Q: The target is an unannotated protein from an unclassified Lentimonas, possibly a single domain of it: MISRGDMERRIDLSAAMTASLSFDWKAASLEGSDVFYVEIDDDGGGSNLQTIDAADINSAWARETIDLSGFAFGADMKIRFNGEMSGNGDFVYLDNIVIE

The starting antibody Fv, numbered sequentially along each chain, is: VH: QVQLQQSGPELVRPGASVKMSCKASGYTLTDNVMHWVKQRPGQALEWIGMINPDNGEATLNQKFRGKATLNVDKSSNTAYMQLSSLTSEDSAVYYCARNGLGRSYWGQGTTLTVSS VL: DIQMTQSPASLSASVGETVTITCRASENIRNSLTWYQQKQGKSPQLLVYNAFNLHEGVPSRFSGSGSGTQFSLKINSLQPEDFGGYFCQHKDSGKLTFGGGTKLEVK

Structure prediction before any mutation:
Amino acid sequence: MISRGDMERRIDLSAAMTASLSFDWKAASLEGSDVFYVEIDDDGGGSNLQTIDAADINSAWARETIDLSGFAFGADMKIRFNGEMSGNGDFVYLDNIVIE
Amino acid sequence: QVQLQQSGPELVRPGASVKMSCKASGYTLTDNVMHWVKQRPGQALEWIGMINPDNGEATLNQKFRGKATLNVDKSSNTAYMQLSSLTSEDSAVYYCARNGLGRSYWGQGTTLTVSS
Amino acid sequence: DIQMTQSPASLSASVGETVTITCRASENIRNSLTWYQQKQGKSPQLLVYNAFNLHEGVPSRFSGSGSGTQFSLKINSLQPEDFGGYFCQHKDSGKLTFGGGTKLEVK
């Protein structure tokens, strides 16, 4: 559950030829400028993978899979889930986060 | 299998109103926001707005405020759009769409013809 | 609001050629750009989302690239079924914005 701030997961992709990020998500009451980012970062700055906002509101769990193979892989990669929600009850729920 | 089935073509006179439907099957309408899109012949798509079918809240493109009204009927799993004060500029194909995050389901479109 | 400028508006090409269609955003939109194909009289079909993710079932001759303000859809080795309309879409704060479209015609 993310409303404001971020959550990171560190991964070592240095031995990988390909990789994907998968996760289950649902959103509660996104509105206005509420936004949720999925990012990949190698300490020099992040690249955006996915943006979730009010156009994507869902009340049921959905699963996303993002191909990471276009990024340069290293030993200290980070997957970041970053929420910029402003209201009470504005959450993105995450589950079953898998990098393979 | 998710499908969005839209109501049939409409031929109406200027000044009238029309209500078109978008029936969802293969998922529960309240699971996701529904978008409505306009496309005049040979022209780009234009976003009309979206409705959160769980709470009935709609967000409209400013251009369509006072023109379009979005509603849902949870019991029939159907979204509706009403267009009012019709003019020839409202003649277009109208789509409902459930979009987002690698998923894209569009209705087949409803053709509206406004003729004098 | 963010404006999407798509080019070219029309393009003639032969089967087997490689073509590129571009969309430019008036502001940084990260990678929040989607490509659709639309055949005459049909609803849009998703090709690429998140600027670079190929939708399941779309042939590998399609690819998307770009981030920030400049984006491209590339179609390698055109097939007869590839002729038709193409457009980009961006979303921002719940609002959808569409590019002007590109009509890809057989030469």

A: All structures and binding effects here are computed predictions, not measurements.

Q: Trial 1 is VH L101→Y. Which is predicted to bind more tightly, the variant or the starting design?

A: The starting design, by far. L101, in CDR-H3, rests against target W25, Q50, I52, D56 and E64. With tyrosine, no reliable pose emerges. Its larger, hydroxyl-tipped ring may fit this patch poorly.

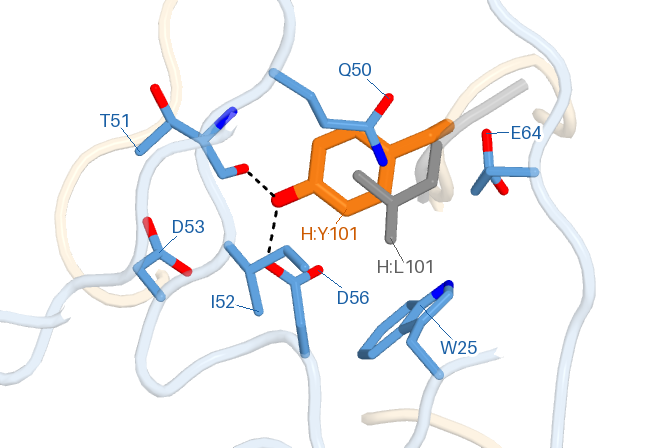
VH L101→Y near target W25, Q50, I52, D56 and E64, with the old side chain gray, the new one orange and target residues blue. These views use one predicted model apiece and draw its polar contacts as dashes; the text follows the consensus of the predictions, so the two can differ.

Q: Trial 2 pairs VH D54→E with VL D92→Y. Is that an upgrade?

A: Yes, a predicted upgrade, and it becomes the current lead. VH 54 makes no lasting contact either way, and VL 92 only grazes target D53. Elsewhere, VH L101 gains a backbone hydrogen bond to target D56, while VL S93 loses one to D53 and VL N50 stops packing against Q50. These shifts do not clearly explain the gain.

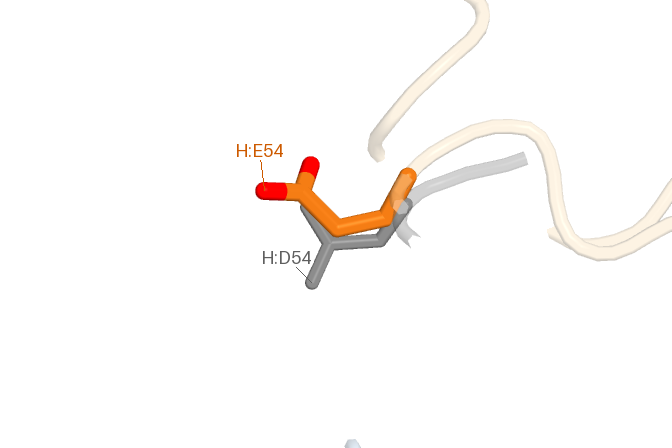
VH D54→E, with no target residue close enough to draw.

Q: Does VL K91→I, in trial 3, disrupt association with the target?

A: Yes, severely, in the prediction. This CDR-L3 lysine forms salt bridges with target D53 and D56 and hydrogen-bonds to the T51 backbone. Isoleucine's side chain can do neither, which probably explains why no dependable pose is found.

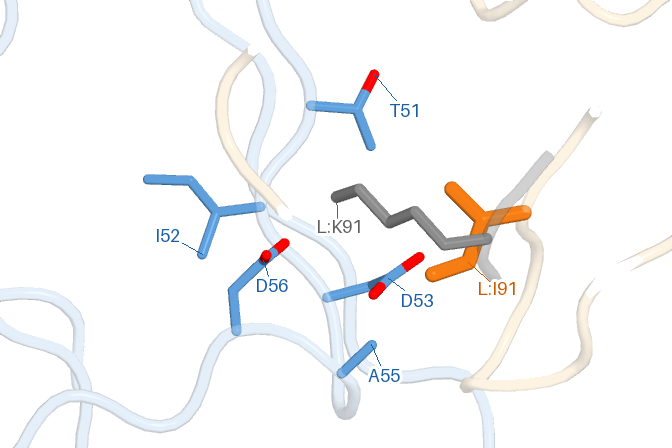
VL K91→I near target T51, D53, A55 and D56.

Q: Would leaving out trial 4, VH A58→T, mean missing a better binder?

A: No, predicted binding declines. Neither residue keeps contact with the target, so any effect is presumably indirect. Hydrogen bonds from VH T30, H35 and L101 to target S59, A55 and D56 disappear, though VL S93 regains its bond to D53.

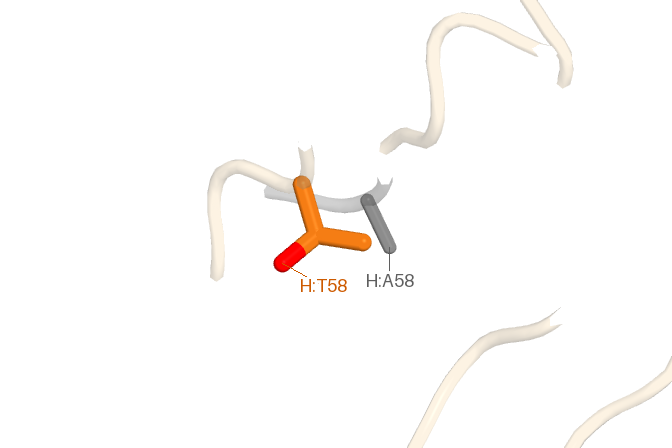
VH A58→T, with no target residue close enough to draw.

Q: Trial 5 brings VH L101→Y to the current lead. Could it give a tighter hold here?

A: No, the modeled hold is far looser. Leucine has the same packing as before, plus its backbone bond to target D56, and tyrosine again leaves the pose unresolved.

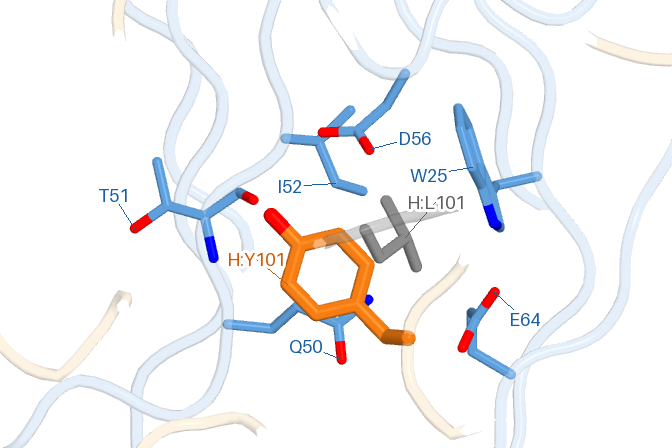
VH L101→Y near target W25, Q50, I52, D56 and E64.

Q: Trial 6 combines VH L101→T and VL N31→L. Which is expected to bind more tightly, this variant or the current lead?

A: The current lead, by a wide margin, and the variant has no trustworthy pose. Threonine offers less nonpolar surface to target W25 and I52. Leucine at VL 31 cannot reproduce asparagine's hydrogen bonds to target N48 and the L49 backbone. Either loss could be responsible.

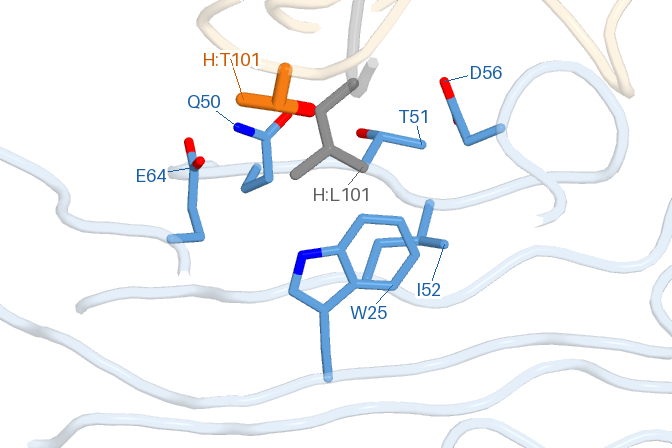
VH L101→T, overlaid on the earlier design's pose, near target W25, Q50, I52 and E64.

Q: Is trial 7, VH G102→S, an upgrade?

A: No, more of a predicted sidegrade, so the current lead stays. Glycine only brushes target D56, whereas serine hydrogen-bonds to E64. VH R103 and VL N50 gain bonds to the target's R63 backbone and Q50, but VH L101 loses its bond to D56. Extra hydrogen bonds need not bring a net gain.

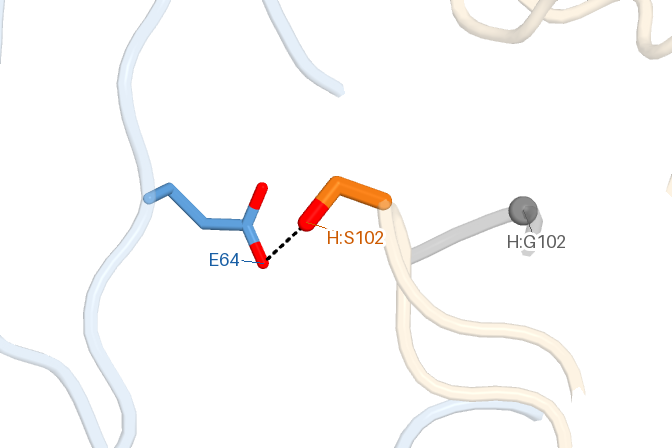
VH G102→S near target E64, with the old binder overlaid on the new pose.

Q: Does trial 8, VH G100→I, disrupt association?

A: No, association is predicted to improve, making this the current lead. Glycine skims target D56, and isoleucine has no consistent target contact. However, VH P53 now packs against target I57, and VH E54 reaches A28 and the S29 backbone, while VH H35 lets go of A55. Replacing a flexible glycine may reshape CDR-H3 and shift how the Fv sits.

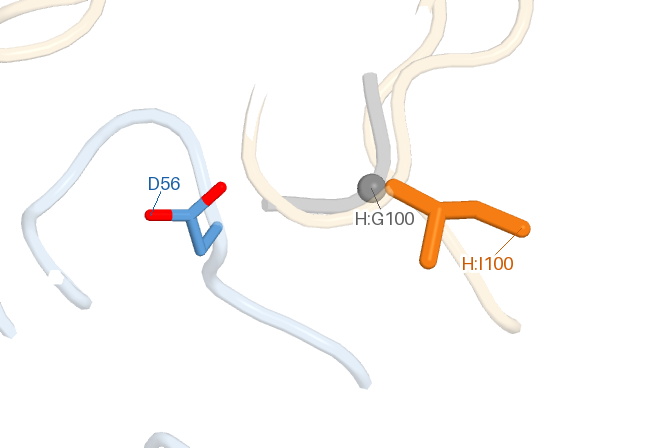
VH G100→I near target D56.

Q: Trial 9 has VH L101→F, VL S93→Y and VL G94→S. Would skipping it mean missing a better binder?

A: No, it is expected to bind less well. Phenylalanine keeps leucine's contacts except target E64, so a ring can be accommodated here. VL Y93 trades serine's bond to the target G32 backbone for contacts with S33, D34, D53 and A54, while VL 94 stays peripheral. The recently gained VH P53 and E54 contacts vanish. No single substitution can be blamed.

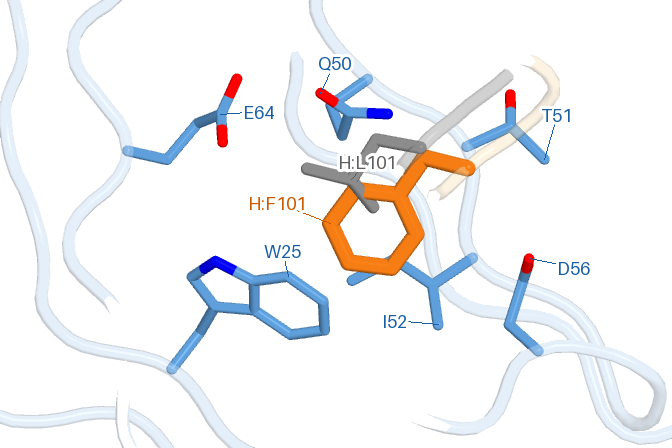
VH L101→F near target W25, Q50, I52, D56 and E64.

Q: Could trial 10, with VL S32→V, S93→N and L96→F, give a tighter hold?

A: Yes, the predicted hold is tighter, and all three carry into the current lead. V32 packs against target T51, where serine made a hydrogen bond. N93 swaps a bond to target G32 for packing on G32 and S33, plus a backbone bond to D53. F96 just reaches target A55, where leucine had no stable contact.

VH V33, H35 and M50 also regain contacts with target I57, A55 and A54, although VL N31 and K91 lose some of theirs. A closer fit along this target loop may help, but the credit belongs to the set.

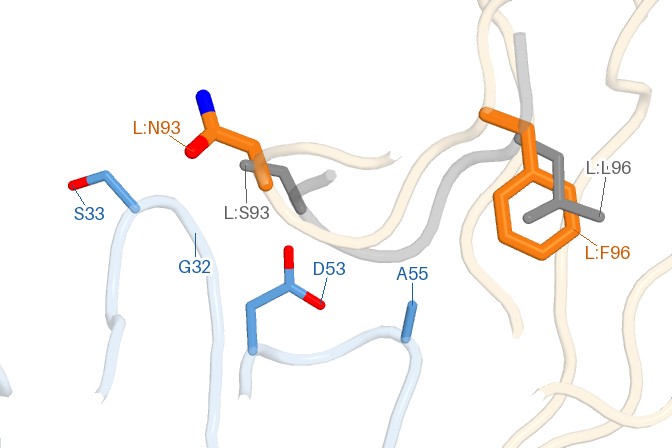
VL S93→N and L96→F near target G32, S33, D53 and A55.

Q: Trial 11 is VL R30→H with VL K91→A. Does the variant or the current lead bind more tightly in the model?

A: The current lead, by a long way. Histidine preserves packing on target Y37 and N48 but loses arginine's salt bridge to E39 and hydrogen bond to N48. Alanine gives up lysine's links to target T51, D53 and D56. Backbone bonds from CDR-H1 to target I57 and S59 also go. Removing two positive charges that face acidic residues is the likely cost.

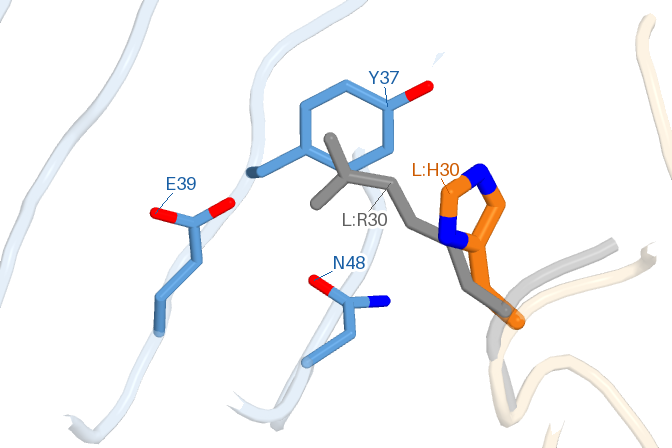
VL R30→H near target Y37, E39 and N48.

Q: Is trial 12, VH D31→G with VL R30→H, an upgrade?

A: No, a predicted downgrade. Glycine keeps the backbone bond to target S59 and adds one to N58. Histidine again lacks the salt bridge to target E39, and neighboring VL N31 loses its grip on N48. That points toward the histidine, though it is never tried alone.

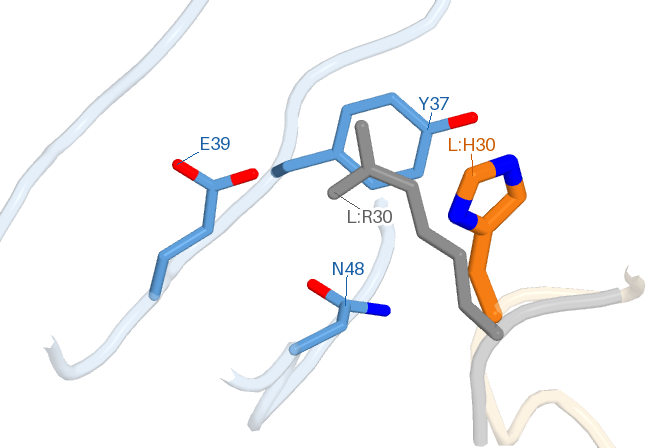
VL R30→H near target Y37, E39 and N48.

Q: Trial 13 returns to VH A58→T on the current lead. Does it disrupt association?

A: No, predicted association is about the same, and the substitution is not kept. The position still sits off the interface, and this time no other contacts shift. Its earlier penalty seems to depend on the surrounding sequence.

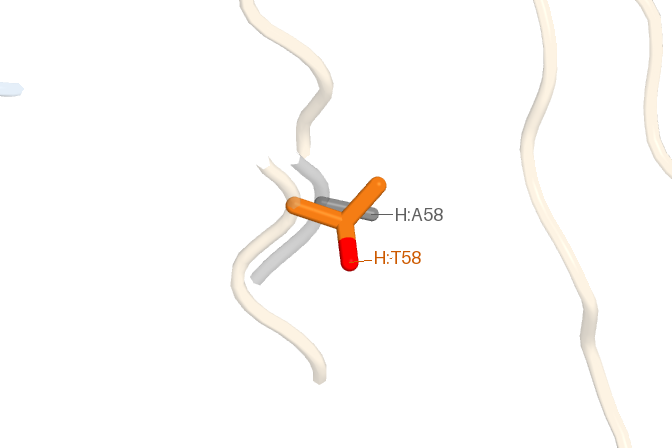
VH A58→T, with no target residue close enough to draw.

Q: Would passing over trial 14, VH T30→S with VH L101→E, mean missing a better binder?

A: No, predicted binding falls sharply. Serine retains the backbone bond to target S59. Glutamate keeps most of leucine's packing and hydrogen-bonds to target W25, but puts a negative charge close to E64. Repulsion there, and placing a charge against nonpolar side chains, are plausible causes.

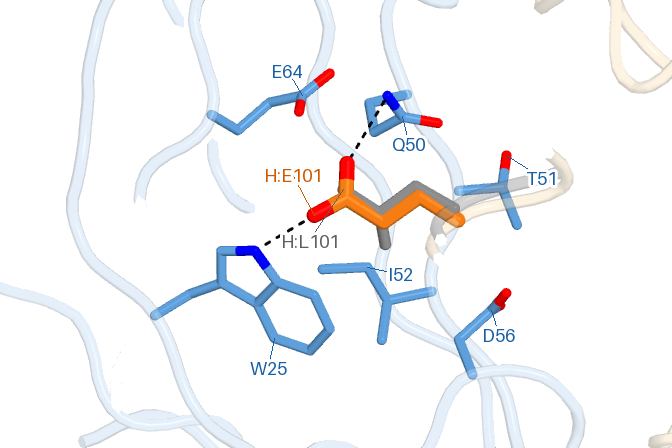
VH L101→E near target W25, Q50, I52, D56 and E64.

Q: Could trial 15, VH V33→P with VL K91→I, tighten the hold?

A: No, the predicted hold is looser. Proline still packs against target I57 but has no backbone NH, and valine's backbone bond to that residue is lost. Isoleucine only brushes target D53 and A55, forfeiting both salt bridges and the T51 bond. Both changes probably contribute.

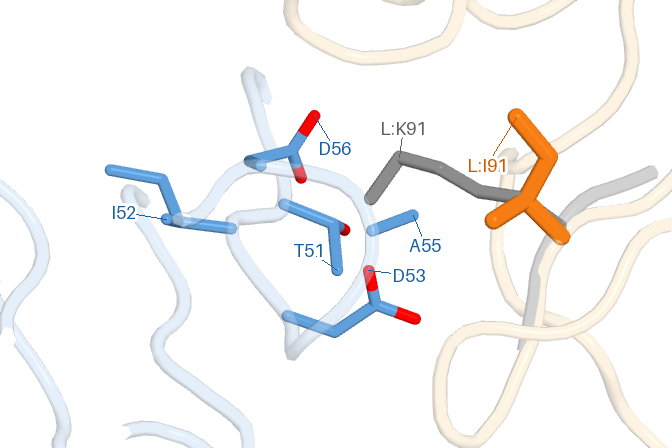
VL K91→I near target T51, D53, A55 and D56.

Q: Which design is best overall?

A: The one from trial 10, which has a confident modeled interface and is predicted to bind far better than the start. It carries VH D54→E and G100→I, with VL S32→V, D92→Y, S93→N and L96→F.

Its sequence is: VH: QVQLQQSGPELVRPGASVKMSCKASGYTLTDNVMHWVKQRPGQALEWIGMINPENGEATLNQKFRGKATLNVDKSSNTAYMQLSSLTSEDSAVYYCARNILGRSYWGQGTTLTVSS VL: DIQMTQSPASLSASVGETVTITCRASENIRNVLTWYQQKQGKSPQLLVYNAFNLHEGVPSRFSGSGSGTQFSLKINSLQPEDFGGYFCQHKYNGKFTFGGGTKLEVK

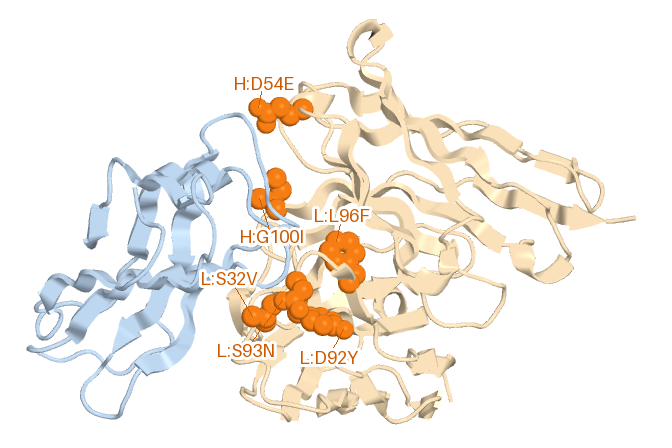
The final complex, with the target pale blue, the binder pale orange and side chains that differ from the start as orange spheres.

Q: What does this target want from a binder?

A: The predictions favor positive charges facing its acidic residues: VL K91 at target D53 and D56, VL R30 at E39, and VH R103 at E64. They favor leucine at VH 101 against target W25 and I52, and a hydrogen-bonding asparagine at VL 31 beside N48. VH T30, D31 and V33 hold target I57 and S59 through backbone bonds.

Gains come around these anchors, from isoleucine at VH 100, the pairing of VH E54 with VL Y92, and the combination of VL V32, N93 and F96.

The models argue against tyrosine at VH 101 or losing the lysine at VL 91. With less certainty, since they appear only in combinations, they also disfavor threonine, glutamate or phenylalanine at VH 101, histidine at VL 30, leucine at VL 31 and proline at VH 33.